Biochemist: Which surface of the target, a Streptomyces protein of peptidase inhibitor family I36, does this antibody Fv cover?

Target: MKARFRKRAGVGVAALLMTVGTAVASAPPASADVSQCPREHVCVWDNDVAYGEPRWKSTGNLYNLHSEHGMVIVNNGVYFPGADHIRFNVTSGGANYQGCLHYPNDPNRDSFIGAVTLNSAVWGPEC

Starting Fv: VH: EVQLQQSGPELVKPGASVKISCKASGYTDDNLNIHWVKQSHGKSLEWVGYTVSLFDYTGYNQKFKSKATLTLDNSSRTAYMELRSLTSEDSAVYYCVRVEVDHGGAAAMYWGQGTTLTVSS VL: DIKMTQSPSSMYASLGERVTITCKASQGINNGLSWFQQKPGKSPKTLIYRTSRLADGVPSRFSGSGSGQDYSLTISSLEYEDMGIYYCLQYNQEPLTFGAGTKLELK

Predicted structure:
């Protein structure tokens, strides 16, 4: 089985390889209701469809969050150069992935299926 | 408590280059976010650009892109601004400003003591 | 570039007086505005960030308000140490831009 993940985008960084996985699921529906993430926050649901309220939310960084049932990560921050994008690092299916959530433009969200650990989500610059 | 210590005043001739430093000390996280501001004649303020240490990222005000080079050495926690091809219009006080990342990208700003640059022939 | 129009350019005020300084942005800036004070020969000191949030160590007589294009800084009861130049800064859009300043002098 093959774990679903997004490749890390970055200059001068070696490609991330994924070798172990679970069944691949499609991305959360575009209609998933992420409006429960308050302004100025990064928010994380412990499911892969953003059902209900986010389990974790912060106006600062987030570290070491785990879910057995997927995650959705949303950036509902405010503009500030160097400090308005969420740079995040996850472990999913035994593979490590680094991503970037934009503000104010898409993509401002990302999702992962199955067991996933959000190692860090840090406010930083454009990717 | 975070403190910013800038390098001392500079008196230089036109056409030269200068490198101003800004060292962050005290308890800070791994991610320094340092902005630079030019203040001419004690009044007019202009944003030059910024560096972010964790991601090795630099952004510029387009007005200053040909004049300034911003760098950051995370191991020494020191940001640098190099100004090149100096003219009298570059004479100013230059501040570094530490941005504390909080509130979803809304951030408190802490100013250095300033570095006076005088360019005279 | 977003133009920040600061008013007044200078003013005289008496100790204990309520003082209000304004900034108008040429377009909405979504509360991405800071106020700072600069005394002669000193570096700036941040007073307010994100329109209304008081920075650490700033006396409660300072307050900020506004939305959209229109923002203000209020000193509820002027103290001697409040003399100096006050600037606004918008950080909703690059390049970050400053007001021209308001010089506050003792009457």
């Amino acid at each position: 089985m093959k774990a679903r993940f997004r490749k890390r985008a970055g200059v001068g960084v070696a490609a991330l390889l994924m070798t172990v996985g679970t069944a691949v699921a499609s991305a959360p529906p575009a209609s998933a209701d992420v409006s429960q993430c308050p302004r100025e926050h990064v928010c994380v649901w412990d499911n892969d469809v953003a059902y209900g309220e986010p389990r974790w939310k912060s106006t600062g960084n987030l570290y070491n969050l785990h879910s057995e049932h997927g995650m959705v990560i949303v950036n509902n921050g405010v503009y500030f150069p160097g400090a308005d994008h969420i740079r995040f690092n996850v472990t999913s299916g035994g593979a490590n992935y680094q991503g970037c959530l934009h503000y104010p433009n898409d993509p401002n969200r990302d999702s992962f299926i199955g067991a996933v650990t959000l190692n860090s989500a840090v406010w930083g610059p454009e990717c | 408590e975070v403190q910013l210590q800038q390098s001392g005043p500079e008196l230089v001739k036109p056409g030269a280059s200068v490198k101003i430093s800004c060292k962050a000390s005290g308890y800070t996280d791994d991610n320094l976010n340092i902005h630079w501001v030019k203040q001419s004649h004690g009044k007019s303020l202009e944003w030059v650009g910024y560096t972010v240490s964790l991601f090795d990222y630099t952004g510029y005000n387009q007005k200053f892109k040909s004049k300034a080079t911003l760098t950051l050495d995370n191991s020494s926690r020191t940001a640098y601004m190099e100004l090149r091809s100096l003219t009298s219009e570059d004479s100013a006080v230059y501040y570094c400003v530490r941005v504390e990342v909080d509130h979803g990208g809304a951030a408190a700003m802490y100013w250095g003591q300033g570095t006076t640059l005088t360019v005279s022939s | 570039d977003i133009k920040m129009t600061q008013s007044p350019s200078s003013m005289y005020a008496s100790l204990g007086e309520r003082v209000t300084i304004t900034c108008k942005a040429s377009q909405g800036i979504n509360n991405g505005l800071s106020w700072f004070q600069q005394k002669p020969g000193k570096s700036p000191k941040t007073l307010i960030y994100r329109t209304s949030r008081l920075a650490d160590g700033v006396p409660s007589r300072f307050s900020g308000s506004g939305s959209g294009q229109d923002y203000s800084l209020t000193i509820s009861s002027l103290e001697y140490e409040d003399m100096g130049i006050y600037y606004c800064l918008q950080y909703n859009q690059e390049p970050l831009t400053f007001g021209a300043g308001t010089k506050l002098e003792l009457k």

Structural biologist: Mostly the loop from V78 to A83, flanked by R39, E40, T59 and the stretch from V122 to P125. Numbering runs sequentially along each chain; binder residues are marked HC (heavy) or LC (light), and the rest are the target's. All structures and effects come from comparing predicted interfaces, not from measurement.

Biochemist: The first candidate has HC Y57N, HC G104Y and LC R50Y. HC Y57 rests on P125, HC G104 hydrogen-bonds backbone to backbone with T59, and LC R50 meets V78 and salt-bridges E40. Would binding get stronger?

Structural biologist: No, it is predicted to weaken greatly, with no reliable placement. Losing a ring, a flexible glycine or a charge pair could each be responsible.

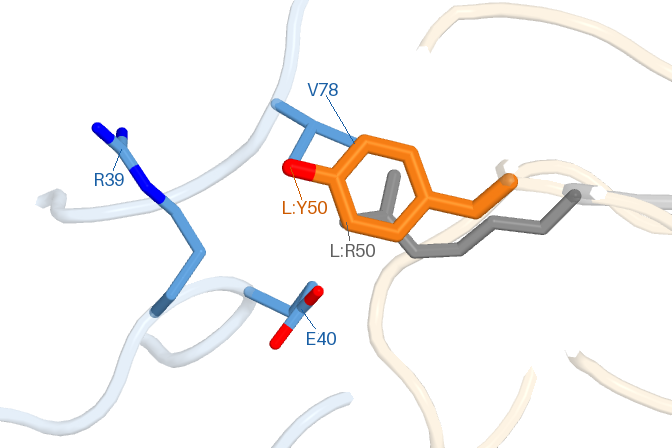
LC R50Y near R39, E40 and V78, with the old side chain gray, the new one orange and target residues blue. Each close-up shows one of several predicted models, with close polar atoms joined by dashes; the discussion ignores those that don't recur across predictions.

Biochemist: Assess HC Y50R with HC V101A. The tyrosine covers P81 and G82, the valine A83. Gain or loss?

Structural biologist: A large predicted loss, and the pose is uncertain. Charge beside a nonpolar loop and a shorter side chain over A83 may both hurt.

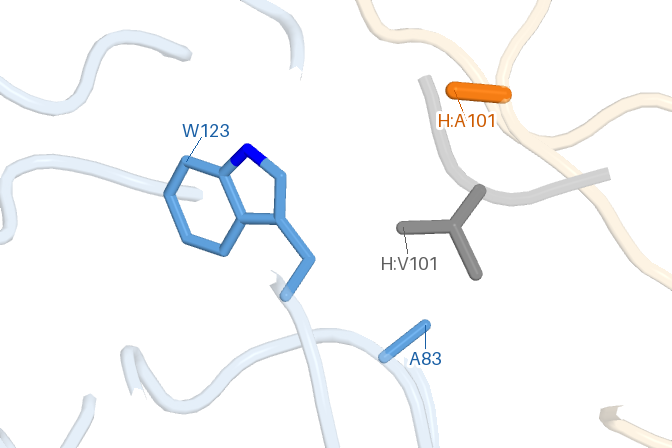
HC V101A near A83 and W123, laid onto the earlier pose.

Biochemist: HC Y50E and LC R50I replace that same tyrosine and the arginine paired with E40. Tighter, looser or the same?

Structural biologist: Far looser in the model, which finds no dependable arrangement. Isoleucine cannot pair with E40, and glutamate probably suits P81 poorly.

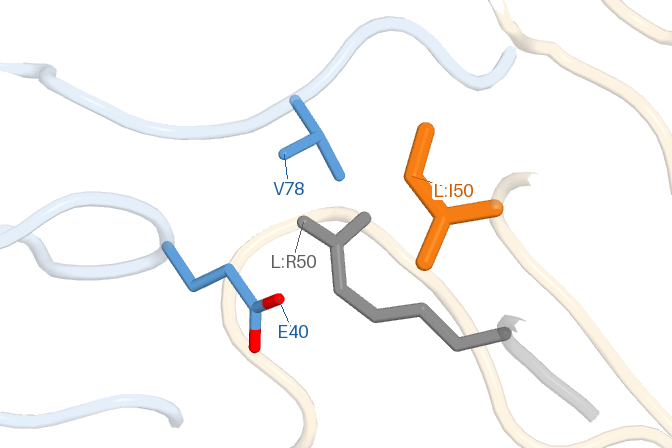
LC R50I near E40 and V78.

Biochemist: True or false: HC Y50F with HC Y57L, changing the rings at P81 and P125, strengthens binding.

Structural biologist: False; predicted binding is much weaker. Without a trustworthy pose, I cannot tell whether the missing hydroxyl or the missing ring matters more.

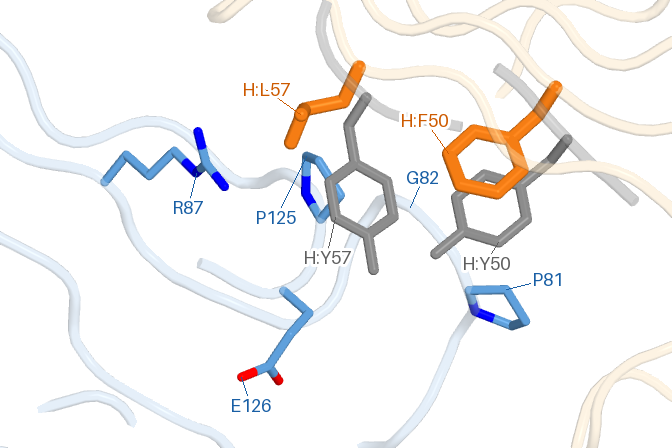
HC Y50F and HC Y57L near P81, G82 and P125.

Biochemist: Do HC N33Y and LC N30D improve affinity? HC N33 hydrogen-bonds to the G82 backbone; LC N30 has no lasting contact.

Structural biologist: Yes, predicted affinity improves, making this the incumbent, our best so far. The tyrosine lies across G82 and A83, and the aspartate salt-bridges R39. Both plausibly help, the acid perhaps offsetting LC R50, now close to the like-charged R39.

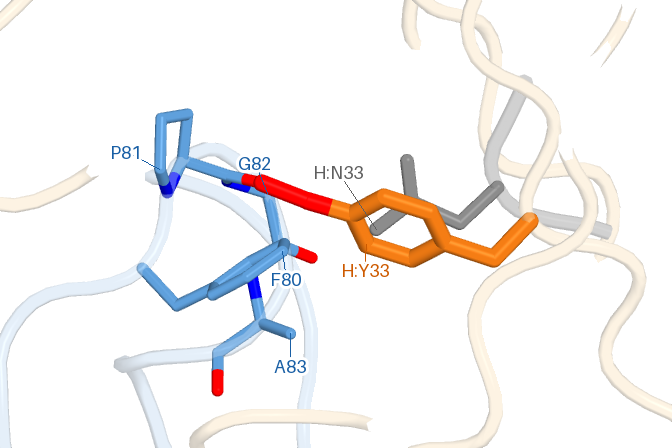
HC N33Y near G82 and A83.

Biochemist: Would HC F55L, HC Y57L and LC L96D strengthen the incumbent's binding? HC F55 spans R87, V122, G124 and P125, HC Y57 meets P125, and LC L96 meets P81.

Structural biologist: No, it should weaken sharply, and no convincing pose emerges. Removing broad rings while putting charge beside P81 probably undermines both patches.

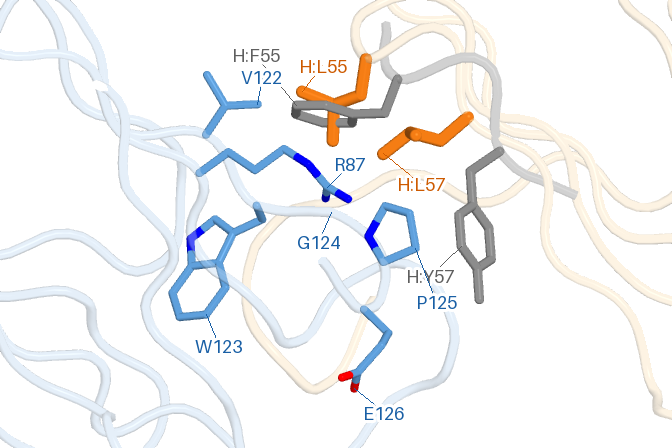
HC F55L and HC Y57L near R87, V122 and P125.

Biochemist: Assess HC D29E with HC Y50D. The former position grazes N61; the latter covers P81 and G82.

Structural biologist: Likely to lose affinity, by the prediction. HC E29 still grazes N61, but HC D50 hardly reaches the loop, so lost nonpolar cover is the likelier cause.

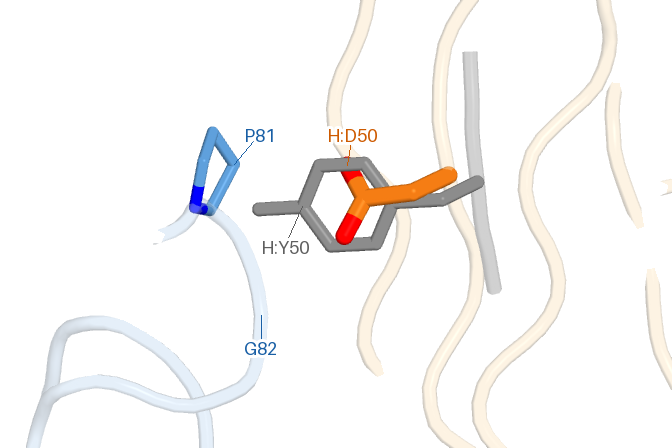
HC Y50D near P81 and G82.

Biochemist: Your verdict on HC Y33D, HC Y50R and HC G104S? The tyrosines cover P81 to A83, and the glycine now brushes E40, T59 and V78.

Structural biologist: Much looser, as modelled. The pose shifts: HC D33 loses steady contact, HC R50 hydrogen-bonds to the G82 backbone, and HC S104 just skims T59. HC V99 and HC A107 leave F80. New contacts from HC F55 apparently cannot make up for uncovering the loop.

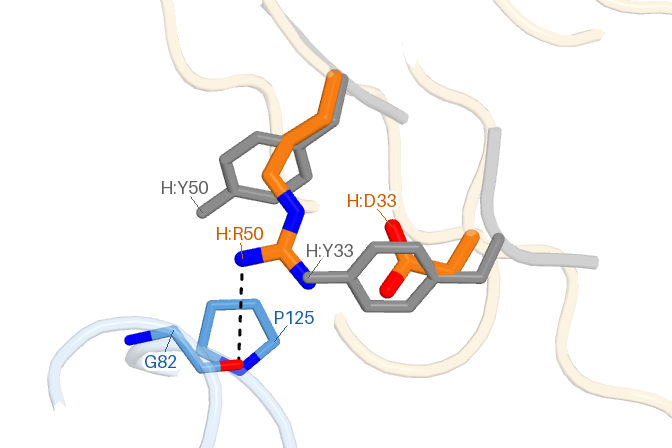
HC Y33D and HC Y50R near G82 and P125, with the old binder laid onto the new pose.

Biochemist: True or false: HC L54I, HC D102T and HC A106G strengthen binding. The leucine meets V122, the aspartate grazes T59 and G60, and the alanine grazes V78.

Structural biologist: False; predicted binding is essentially unchanged, so the incumbent stays. HC I54 loses V122, HC T102 hydrogen-bonds through its backbone to T59, and HC G106 brushes F80. Small gains and losses may cancel.

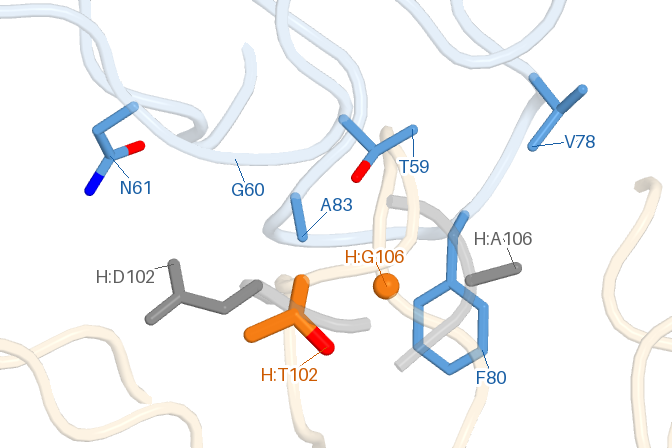
HC D102T and HC A106G near T59, G60, V78 and F80.

Biochemist: Do LC Y91T and LC N92R improve affinity? The tyrosine leans on F80, and the asparagine only skims Y79.

Structural biologist: Yes, computed affinity rises, and both are kept. Threonine still meets F80, while arginine lies against Y79, although HC M109 slips off F80. A long side chain along Y79's ring may be the gain, but neither change is tried alone.

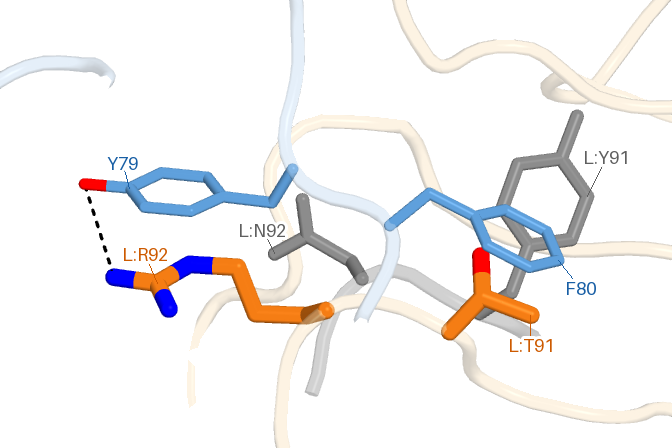
LC Y91T and LC N92R near Y79 and F80.

Biochemist: Would HC Y50L, HC A107P and HC A108I make binding stronger? HC Y50 covers P81 and G82, now also hydrogen-bonding to the G82 backbone. HC A107 meets F80; HC A108 has no regular partner.

Structural biologist: Yes, it is predicted to strengthen, and all three join the incumbent. Leucine keeps P81, proline keeps F80, and isoleucine makes no steady contact. HC L54 leaves V122, while HC D102 trades its backbone bond to T59 for other hydrogen bonds to T59 and G60. Proline may brace the third HC binding loop. In this combination, at least, HC position 50 needs no ring.

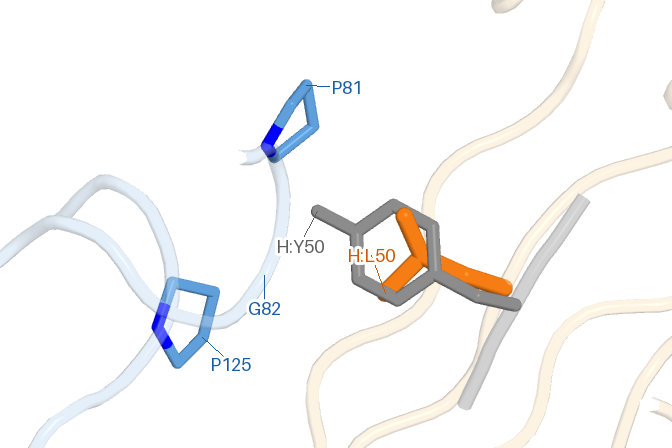
HC Y50L near P81 and G82.

Biochemist: Assess HC Y33H, LC D30Y and LC G32A. HC Y33 covers G82 and A83 and now hydrogen-bonds to the W123 backbone. LC D30 pairs with R39 and touches Y79; LC G32 has no stable contact.

Structural biologist: A predicted loss of affinity. Histidine meets F80, G82 and A83 but misses the W123 bond. LC Y30 keeps Y79 without the salt bridge, and LC A32 grazes Y79. LC R92 also loses a hydrogen bond to Y79, and HC L50 leaves P81. The lost polar links probably contribute.

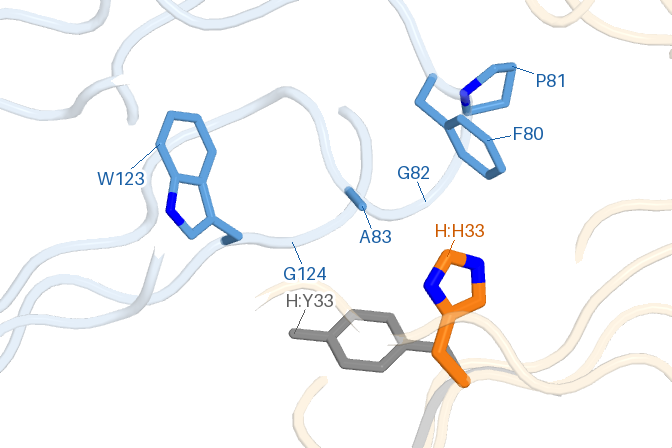
HC Y33H near G82, A83 and W123.

Biochemist: HC V101M and LC L96S replace residues touching A83 and P81, respectively. Tighter, looser or the same?

Structural biologist: Far looser in the prediction. Methionine keeps A83 and adds W123, but serine scarcely reaches P81, and HC D102 sits less closely on T59. I suspect uncovering P81, though methionine's bulk could also disturb its loop.

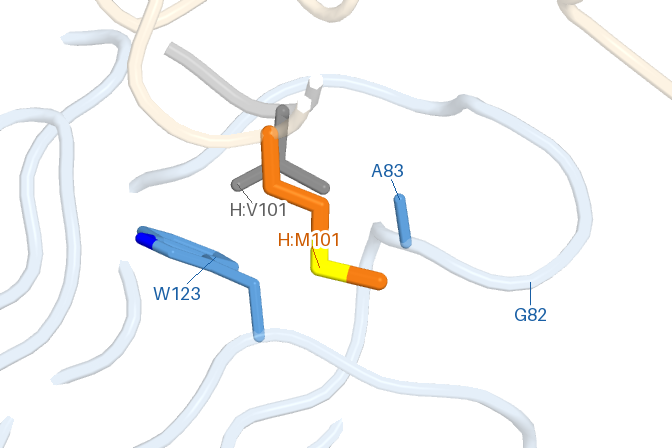
HC V101M near A83 and W123.

Biochemist: True or false: HC H103F with HC I108N strengthens binding. Neither old residue consistently touches the target.

Structural biologist: False; modelled binding weakens. The new residues make no steady contact either, yet HC V101 leaves A83 and HC D102 loses T59. That suggests an indirect effect on their loop's shape.

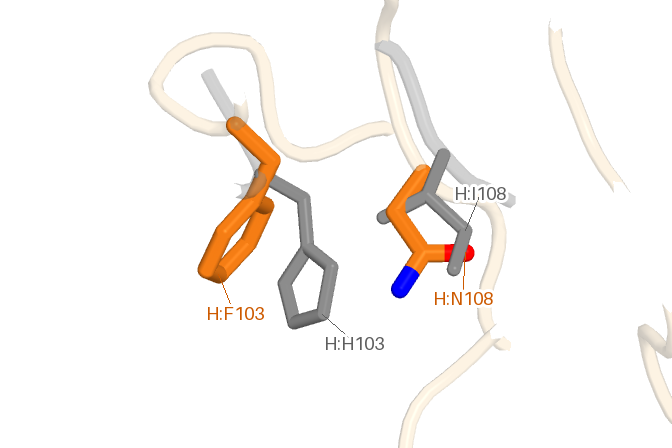
HC H103F and HC I108N, with no target residue close enough to draw.

Biochemist: Do HC F55N and LC D30N improve affinity? They replace the ring spanning R87 to P125 and the acid paired with R39.

Structural biologist: No, predicted affinity drops. HC N55 merely brushes R87, and LC N30 keeps Y79 but loses the salt bridge. HC Y33 also leaves G82. Reduced cover and lost charge pairing could both count.

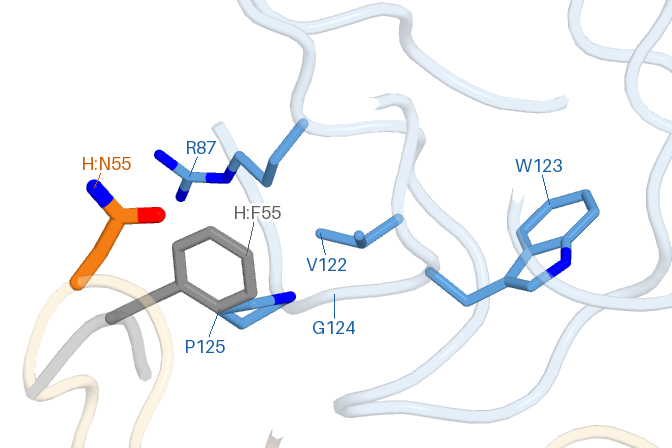
HC F55N near R87, V122 and P125.

Biochemist: Would HC V99L with LC R53A strengthen binding? The valine meets F80, and the arginine salt-bridges E40.

Structural biologist: No, it is expected to weaken. Leucine keeps F80, but alanine cannot reach E40, and the HC V101 and HC D102 contacts with A83 and T59 disappear. The lost salt bridge or a nudged loop could explain it.

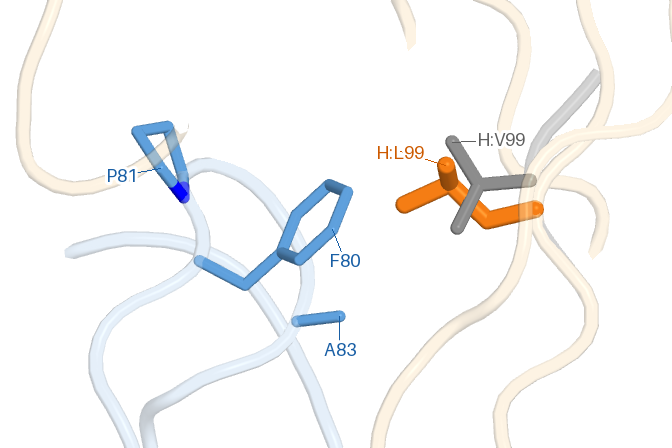
HC V99L near F80, P81 and A83.

Biochemist: Which design is best overall?

Structural biologist: The incumbent, with HC N33Y, Y50L, A107P and A108I, plus LC N30D, Y91T and N92R. Its interface is confidently modelled, and its predicted binding is far better than the start's.

Final Fv: VH: EVQLQQSGPELVKPGASVKISCKASGYTDDNLYIHWVKQSHGKSLEWVGLTVSLFDYTGYNQKFKSKATLTLDNSSRTAYMELRSLTSEDSAVYYCVRVEVDHGGAPIMYWGQGTTLTVSS VL: DIKMTQSPSSMYASLGERVTITCKASQGIDNGLSWFQQKPGKSPKTLIYRTSRLADGVPSRFSGSGSGQDYSLTISSLEYEDMGIYYCLQTRQEPLTFGAGTKLELK

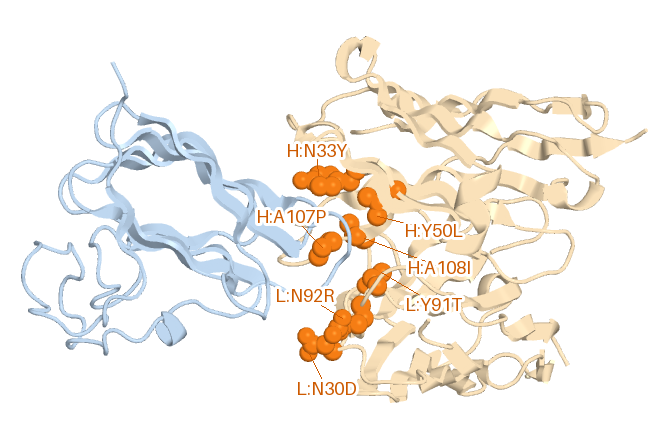
The final complex, with the target pale blue, the binder pale orange and changed side chains as orange spheres.

Biochemist: What does this target want from a binder?

Structural biologist: The predictions favor largely nonpolar cover over the central loop: HC V99, HC P107, HC M109 and LC T91 around F80, HC L50 and LC L96 on P81, and HC Y33 and HC V101 over G82 and A83. They also favor aromatic HC F55 and HC Y57 around P125.

At the rim, they favor polar partners: LC D30 for R39, LC R50 and LC R53 for E40, LC R92 along Y79, and HC D102 at T59 and G60.

They disfavor charge at HC 50, small polar residues at HC 55 or LC 96, and removing the rim's salt bridges. Even HC 103 and 108, outside the interface, call for care. Since the changes come in groups, each single-position preference remains an inference.